# A minibinder against an Enterococcus DsbA family protein

A phenylalanine sits within the Cys-Pro-Phe-Cys motif of this target, a DsbA family protein from Enterococcus. Proteins of this family typically use such a cysteine pair for thiol-disulfide chemistry. Every structure and outcome described here was computed, and none was measured.

Target sequence: MDISTINALPAKTMNGLVIGEDSAPIKMYEFMNVRCPFCKQWFEEYYDLLTEYVNEGKVQRIIKLFDKEKESLLPGNVMHEHINYELPLKGLMDIRQIYATQNDWGKLSLDGVRQFAEDNLELSKMDNTTIAQQVIAEAEASNIKFVPTVIVNDHIFDENISREELLDILNEK

Starting binder: GVTIDEFLAAVTDEFGITDAGIELIKQVPEEDRRAVRNELKEMDDVDELRAYLRELIEKYGLEPTLQ

Predicted complex (target, then binder):
């Protein structure tokens, strides 16, 4: 991943699932696709740490669900249709469940994925076309090609970040 | 046991490494894991991906298990 070509400015928007208070001094922009196993690793490994920082009012997460044309990621695009952006905490818990069950739905047909989302996870299909197109446009304008890509201030990183490095970033003044 | 070829088929598909394949990468020494993951993300061909994973197994003496 060549992050030297990424321009973070177009990605610093509220277009995504917004978790935490607008007054939080740290904004974390997280491009991910829920079918990607590296995105699952990032999300699950730091869920508790980031929840603590959100609850303390220090971090606001803007989760940008990035619909990809790569065949292996099409199932994730179907799941993204089932996130209710008007209920952020429910949206976050639903993403958690989607990742936790990734091995159950990740190889199903697209109709099978839709059925899994609606029957097994009890999610409702939403019309997320506009926000999905906005996230794609931001990724293109920023030259973000791979997921996960996480942006905090001047830092751009992926799931390879160490816990110590992440804590240093989150505790900057 | 599982042959290396059976393991590679089980943890890869035409779109990349699966969640099960990531468990193999955790056996790579920490200092080399970032470079290995970056290589995996750039591969768009399953035969190339499987060849790389076989190289890693040999280089680091990894244990290919499906449990």
């Amino acid at each position: 991943m060549d992050i030297s070509t990424i321009n973070a400015l177009p990605a610093k928007t509220m277009n995504g699932l917004v978790i935490g208070e607008d007054s939080a001094p740290i904004k974390m922009y997280e491009f991910m696709n829920v079918r990607c196993p590296f995105c699952k690793q990032w999300f699950e490994e730091y869920y508790d740490l980031l929840t603590e920082y959100v609850n303390e009012g220090k971090v606001q997460r803007i989760i940008k669900l990035f619909d990809k044309e790569k065949e292996s990621l099409l199932p994730g695009n179907v799941m993204h249709e089932h996130i209710n952006y008007e209920l952020p905490l429910k949206g976050l818990m639903d993403i958690r469940q989607i990742y936790a069950t990734q091995n159950d739905w990740g190889k199903l047909s697209l109709d099978g994925v839709r059925q899994f989302a609606e029957d097994n996870l009890e999610l409702s299909k939403m019309d997320n076309t506009t926000i999905a197109q906005q996230v794609i446009a931001e990724a293109e304008a920023s030259n973000i090609k791979f997921v996960p890509t996480v942006i905090v201030n001047d830092h751009i990183f992926d799931e390879n970040i160490s816990r110590e490095e992440l804590l240093d970033i989150l505790n900057e003044k | 046991g599982v042959t290396i070829d059976e393991f590679l088929a089980a943890v890869t598909d035409e779109f990349g490494i699966t969640d099960a394949g990531i468990e193999l990468i955790k056996q790579v020494p920490e200092e080399d894991r970032r470079a290995v993951r970056n290589e995996l993300k750039e591969m768009d061909d399953v035969d190339e991906l499987r060849a790389y994973l076989r190289e890693l197994i040999e280089k680091y003496g990894l244990e290919p298990t499906l449990q």

The 67-residue starting binder had no reliable predicted pose. Each design was made from the best one so far, called the parent, and compared with it. Substitutions always refer to the binder.

## 1. G16E+D19T

G16E+D19T was favored by the calculation and became the parent. A defined complex appeared, with binder Glu16, in helix 2, forming a salt bridge to target Lys107, and binder Thr19 grazing target Pro37. Glutamate offered a complementary charge and suits helices better than glycine, but either substitution could have driven the gain.

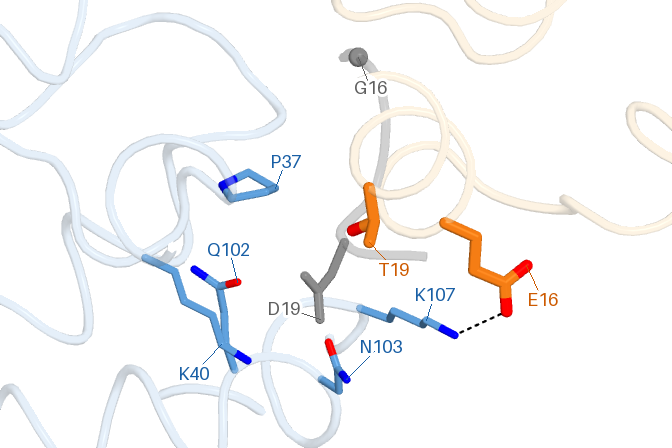
G16E+D19T with target Pro37, Gln102, Asn103 and Lys107; old side chains are gray, new ones orange and target residues blue. Here and below, any dashes link polar atoms that lie close in one sampled model; a bond that most other predictions lack is treated as absent in the text.

## 2. E16Q

E16Q gave a poorer predicted binder. Glutamine kept the length of binder Glu16 but lacked the charge that had paired with target Lys107, and the pose became uncertain. Losing the salt bridge was one possible cause, though a single comparison could not show that the charge was required.

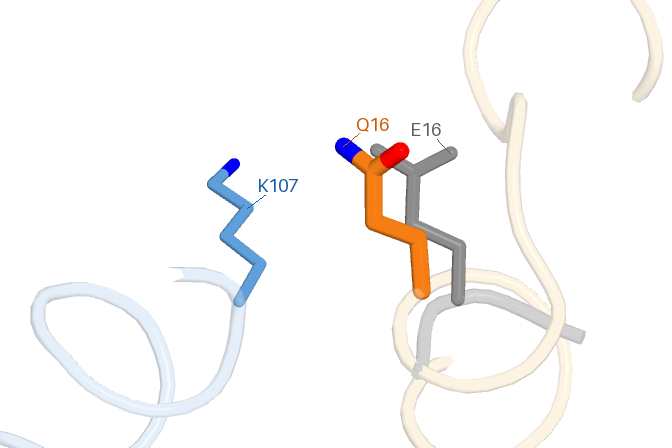
E16Q with target Lys107.

## 3. R37H+D44E

R37H+D44E was inferior by the score. Binder Arg37, in helix 3, had lain against target Phe38, with a salt bridge to target Glu159 and a hydrogen bond to target Asn160. Binder Asp44, in a loop, had touched target Lys70 and hydrogen-bonded to target Ser72. No dependable pose remained, and the two changes in side-chain reach could not be judged separately.

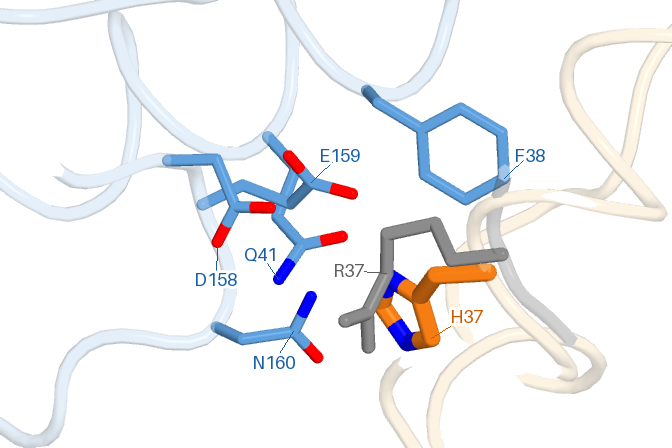
R37H, from R37H+D44E, with target Phe38, Glu159 and Asn160.

## 4. D13A+T19M

The calculation disfavored D13A+T19M. Binder Met19 rested against target Pro37 more fully than threonine had. However, alanine at binder loop position 13 gave up aspartate's salt bridge to target Lys107, and binder Phe15 also lost contact with that lysine. The losses around Lys107 may have outweighed the new packing, although neither substitution was tested alone.

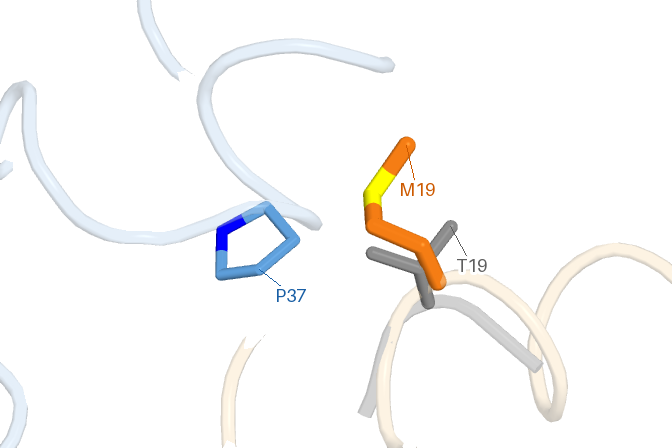
T19M, from D13A+T19M, with target Pro37.

## 5. F15E+N38Y

F15E+N38Y was expected to be a much weaker binder. Binder Phe15 had nestled among target Arg35, Pro37, Gln102, Asn103 and Lys107, while binder Asn38 had touched target Phe146. The variant could not be placed with confidence. Replacing a well-surrounded ring with a charge was plausibly costly, but the bulky tyrosine may have contributed too.

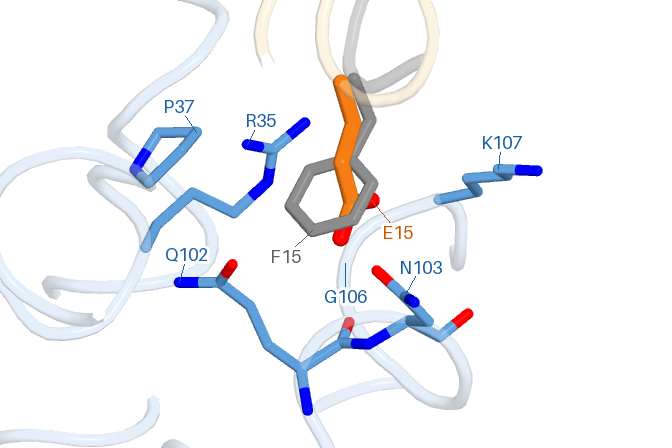
F15E, from F15E+N38Y, with target Arg35, Pro37, Gln102, Asn103 and Lys107.

## 6. R33I

R33I was strongly disfavored by the calculation. Binder Arg33, in helix 3, had only brushed target Asn160, yet isoleucine left no reliable pose. So slight a contact did not explain so large a loss. The arginine may have mattered to the binder's own structure or overall charge.

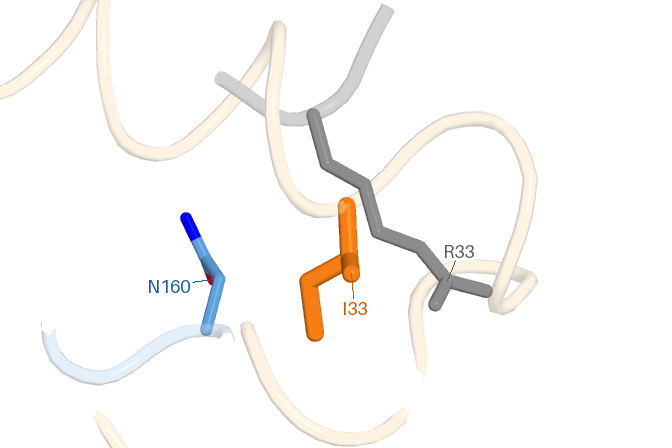
R33I with target Asn160.

## 7. E16F

With E16F, the design was a far poorer predicted binder. The salt bridge from binder Glu16 to target Lys107 was no longer possible, and the pose became uncertain. Because phenylalanine fared worse than the equally uncharged glutamine, its rigid bulk probably added a penalty of its own.

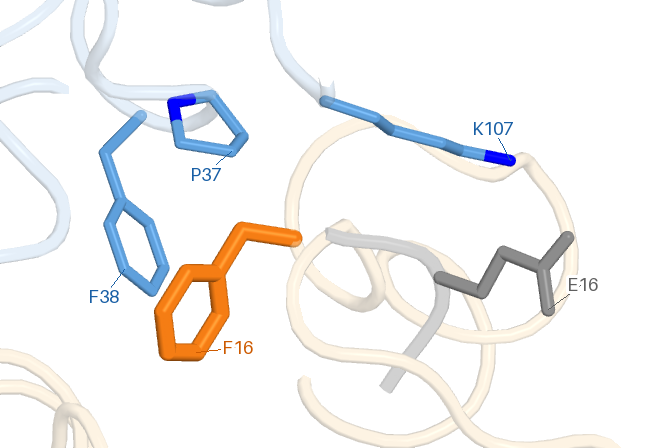
E16F, with the variant laid onto the parent's pose, and target Pro37, Phe38 and Lys107.

## 8. R37Y

R37Y was inferior to the parent by the score. Tyrosine replaced the binder arginine that had contacted target Phe38, Glu159 and Asn160, and no convincing pose emerged. As with histidine in design 3, a ring may have been too inflexible to reach the polar partners here.

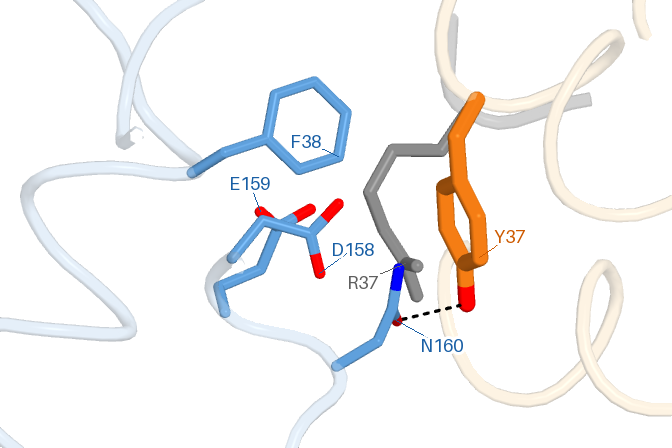
R37Y with target Phe38, Glu159 and Asn160.

## 9. E16M

E16M was about level with the parent by the score and was not kept. Binder Met16 made no lasting target contact, while binder Asn38 gained a hydrogen bond to the backbone of target Met1. The salt bridge from position 16 to target Lys107 was therefore dispensable in this model. Methionine's flexibility and liking for helices may have helped, but the contacts did not explain why glutamine had done worse.

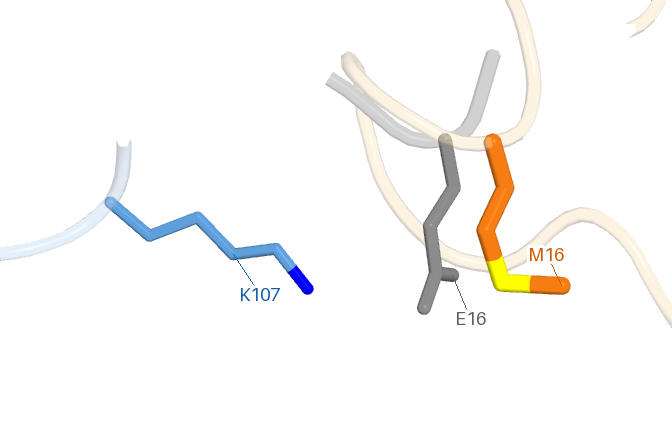
E16M with target Lys107.

## 10. N38T

N38T left predicted binding essentially unchanged, so the parent stayed. Binder position 38, in helix 3, traded packing against target Phe146 for a hydrogen bond to the backbone of target Met1. Binder Arg34 gained contact with target Asn160, while binder Arg37 lost target Phe38 and binder Lys41 lost target Phe146. These changes apparently offset one another.

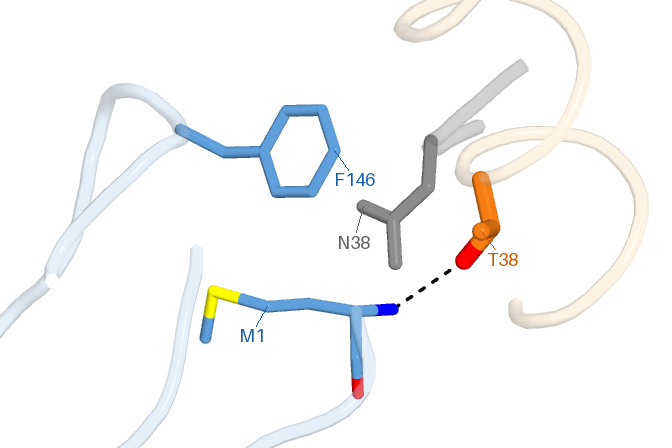
N38T with target Met1 and Phe146.

## 11. R37Q

R37Q was a better predicted binder and became the parent. Binder Gln37 gave up arginine's salt bridge but still lay against target Phe38 and Asn160, and it hydrogen-bonded to target Gln41 and Glu159. Binder Arg34 gained a hydrogen bond to the backbone of target Asn160, and binder Phe15 reached target Gly106. Binder Lys41 and Glu42 left target Phe146, and the former also lost a hydrogen bond to target Lys70.

Positive charge was evidently unnecessary at binder position 37. Arginine and glutamine both outdid tyrosine, suggesting a preference for a flexible polar chain, with the shorter one perhaps seating helix 3 better.

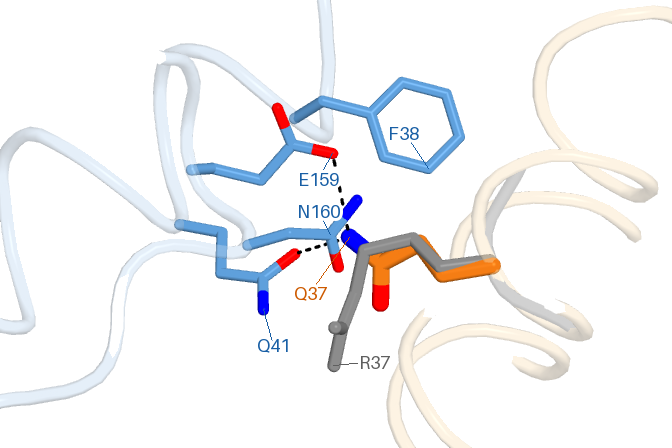
R37Q, with the old binder laid onto the new pose, and target Phe38, Gln41, Glu159 and Asn160.

## 12. E16D+I22W

E16D+I22W was far inferior by the score. Binder Glu16 had paired with target Lys107, and binder Ile22, in helix 2, had packed against target Pro37 and Phe38. The variant had no trustworthy pose. Tryptophan may have crowded that nonpolar patch, and aspartate is shorter and less suited to helices than glutamate, but their effects were not separated.

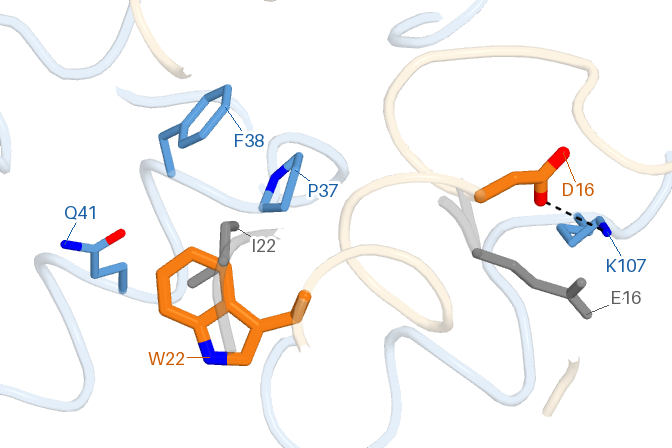
E16D+I22W with target Pro37, Phe38, Gln41 and Lys107.

## 13. F15D

The calculation heavily disfavored F15D. Binder Phe15 had contacted target Arg35, Pro37, Gln102, Asn103 and Gly106, and with aspartate the pose was no longer reliable. This isolated change supported the reading of design 5: despite the positive residues nearby, the site seemed to need a broad nonpolar surface that an acid could not supply.

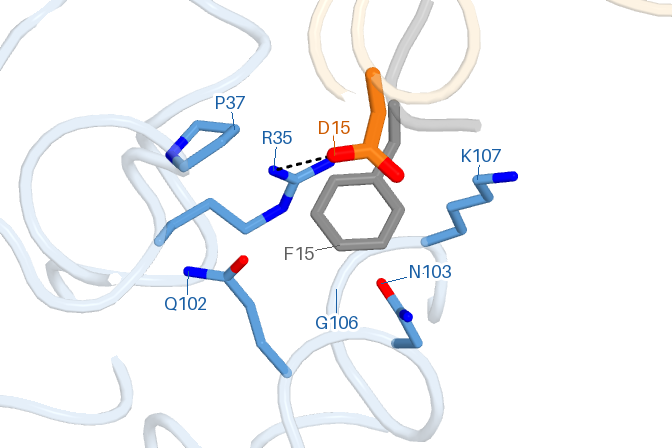
F15D with target Arg35, Pro37, Gln102, Asn103, Gly106 and Lys107.

## 14. N38S+K41R

N38S+K41R was expected to be a stronger binder and was carried forward. Binder Ser38 kept the hydrogen bond to target Asn160 that asparagine made in the parent. Binder Arg41, in helix 3, retained lysine's packing on target Phe38 and salt bridges to target Asp158 and Glu159, and added a hydrogen bond to the backbone of target Val147. Elsewhere, binder Ile22 reached target Gln41, while binder Glu14 lost a salt bridge to target Arg35 and binder Phe15 left target Gly106.

Arginine's guanidinium group can serve several acceptors at once, which may have helped, but the gain belonged to the pair.

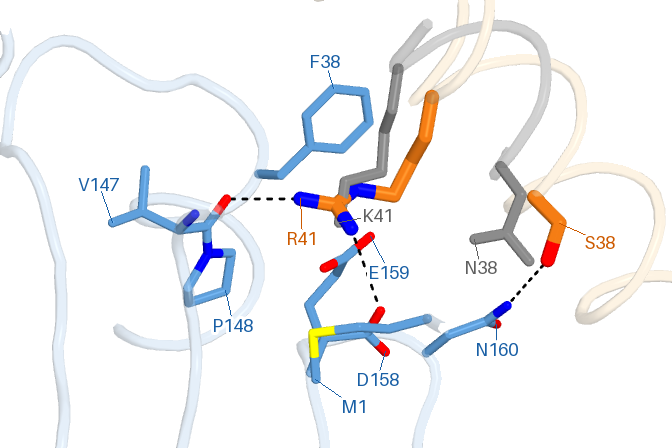
N38S+K41R with target Phe38, Val147, Asp158, Glu159 and Asn160.

## 15. I17A

I17A was superior by the score and became the parent. Neither isoleucine nor alanine at this helix 2 position touched the target consistently, though binder Phe15 regained contact with target Gly106. The benefit was presumably indirect, since alanine favors helices and its smaller size may have let helix 2 settle differently.

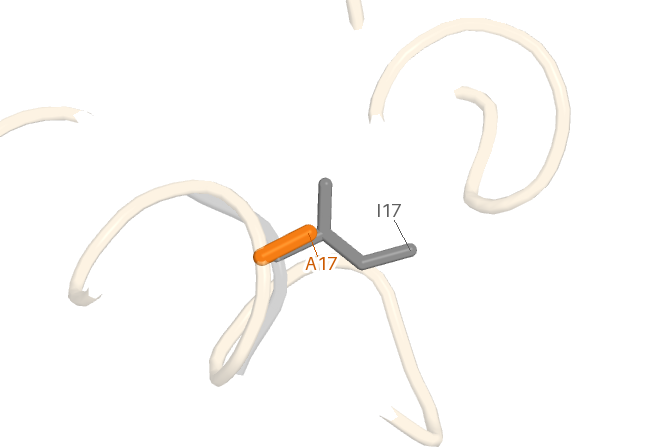
I17A, with no target residue close enough to be drawn.

## 16. I22V

I22V produced a much poorer predicted binder. Binder Val22 still touched target Phe38 and Gln41 but no longer reached target Pro37, and a new salt bridge from binder Asp44 to target Lys70 did not make up the loss. Valine is only one carbon smaller than isoleucine. Together with the tryptophan in design 12, this suggested a close size requirement.

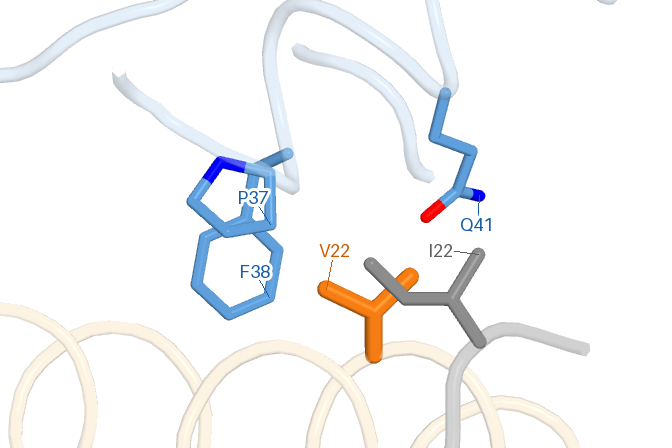
I22V with target Pro37, Phe38 and Gln41.

## The best design

Design 15, carrying G16E+I17A+D19T+R37Q+N38S+K41R, was the best overall. It was a far better predicted binder than the start, with a confidently modelled interface.

Final binder: GVTIDEFLAAVTDEFEATTAGIELIKQVPEEDRRAVQSELREMDDVDELRAYLRELIEKYGLEPTLQ

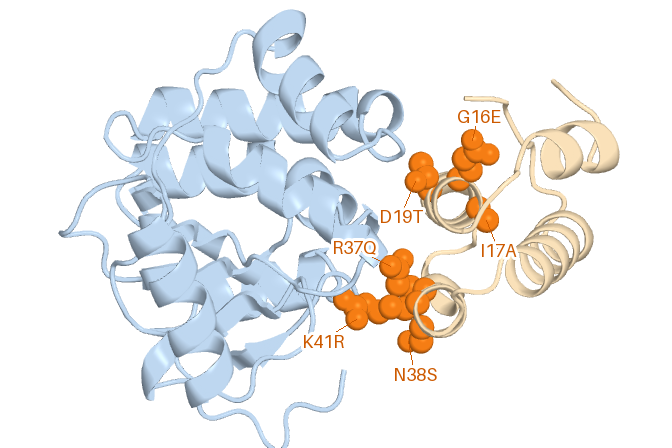
The final complex, with the target pale blue, the binder pale orange and side chains that differ from the start as orange spheres.

## What this target wants

The predictions favored nonpolar cover for target Pro37 and Phe38. Binder Phe15 supplied a large ring between target Pro37 and the Gln102 to Lys107 stretch, and binder Ile22 spanned both motif residues, supported by binder Thr18 and Leu40. Binder Asp13 and Glu16 paired with target Lys107, although methionine was tolerated at 16. Just off the interface, alanine was preferred to isoleucine at binder position 17.

Along helix 3, the predictions favored polar side chains facing the target's Asp158 to Asn160 loop. Binder Gln37 provided flexible hydrogen bonding, and the small Ser38 with the long, positive Arg41 worked as a pair. Binder Arg34 contacted target Asn160 and formed a salt bridge with target Glu165.

On the binder, the calculations argued against acids at 15, glutamine or phenylalanine at 16, valine and possibly tryptophan at 22, isoleucine in place of Arg33, and rings at 37.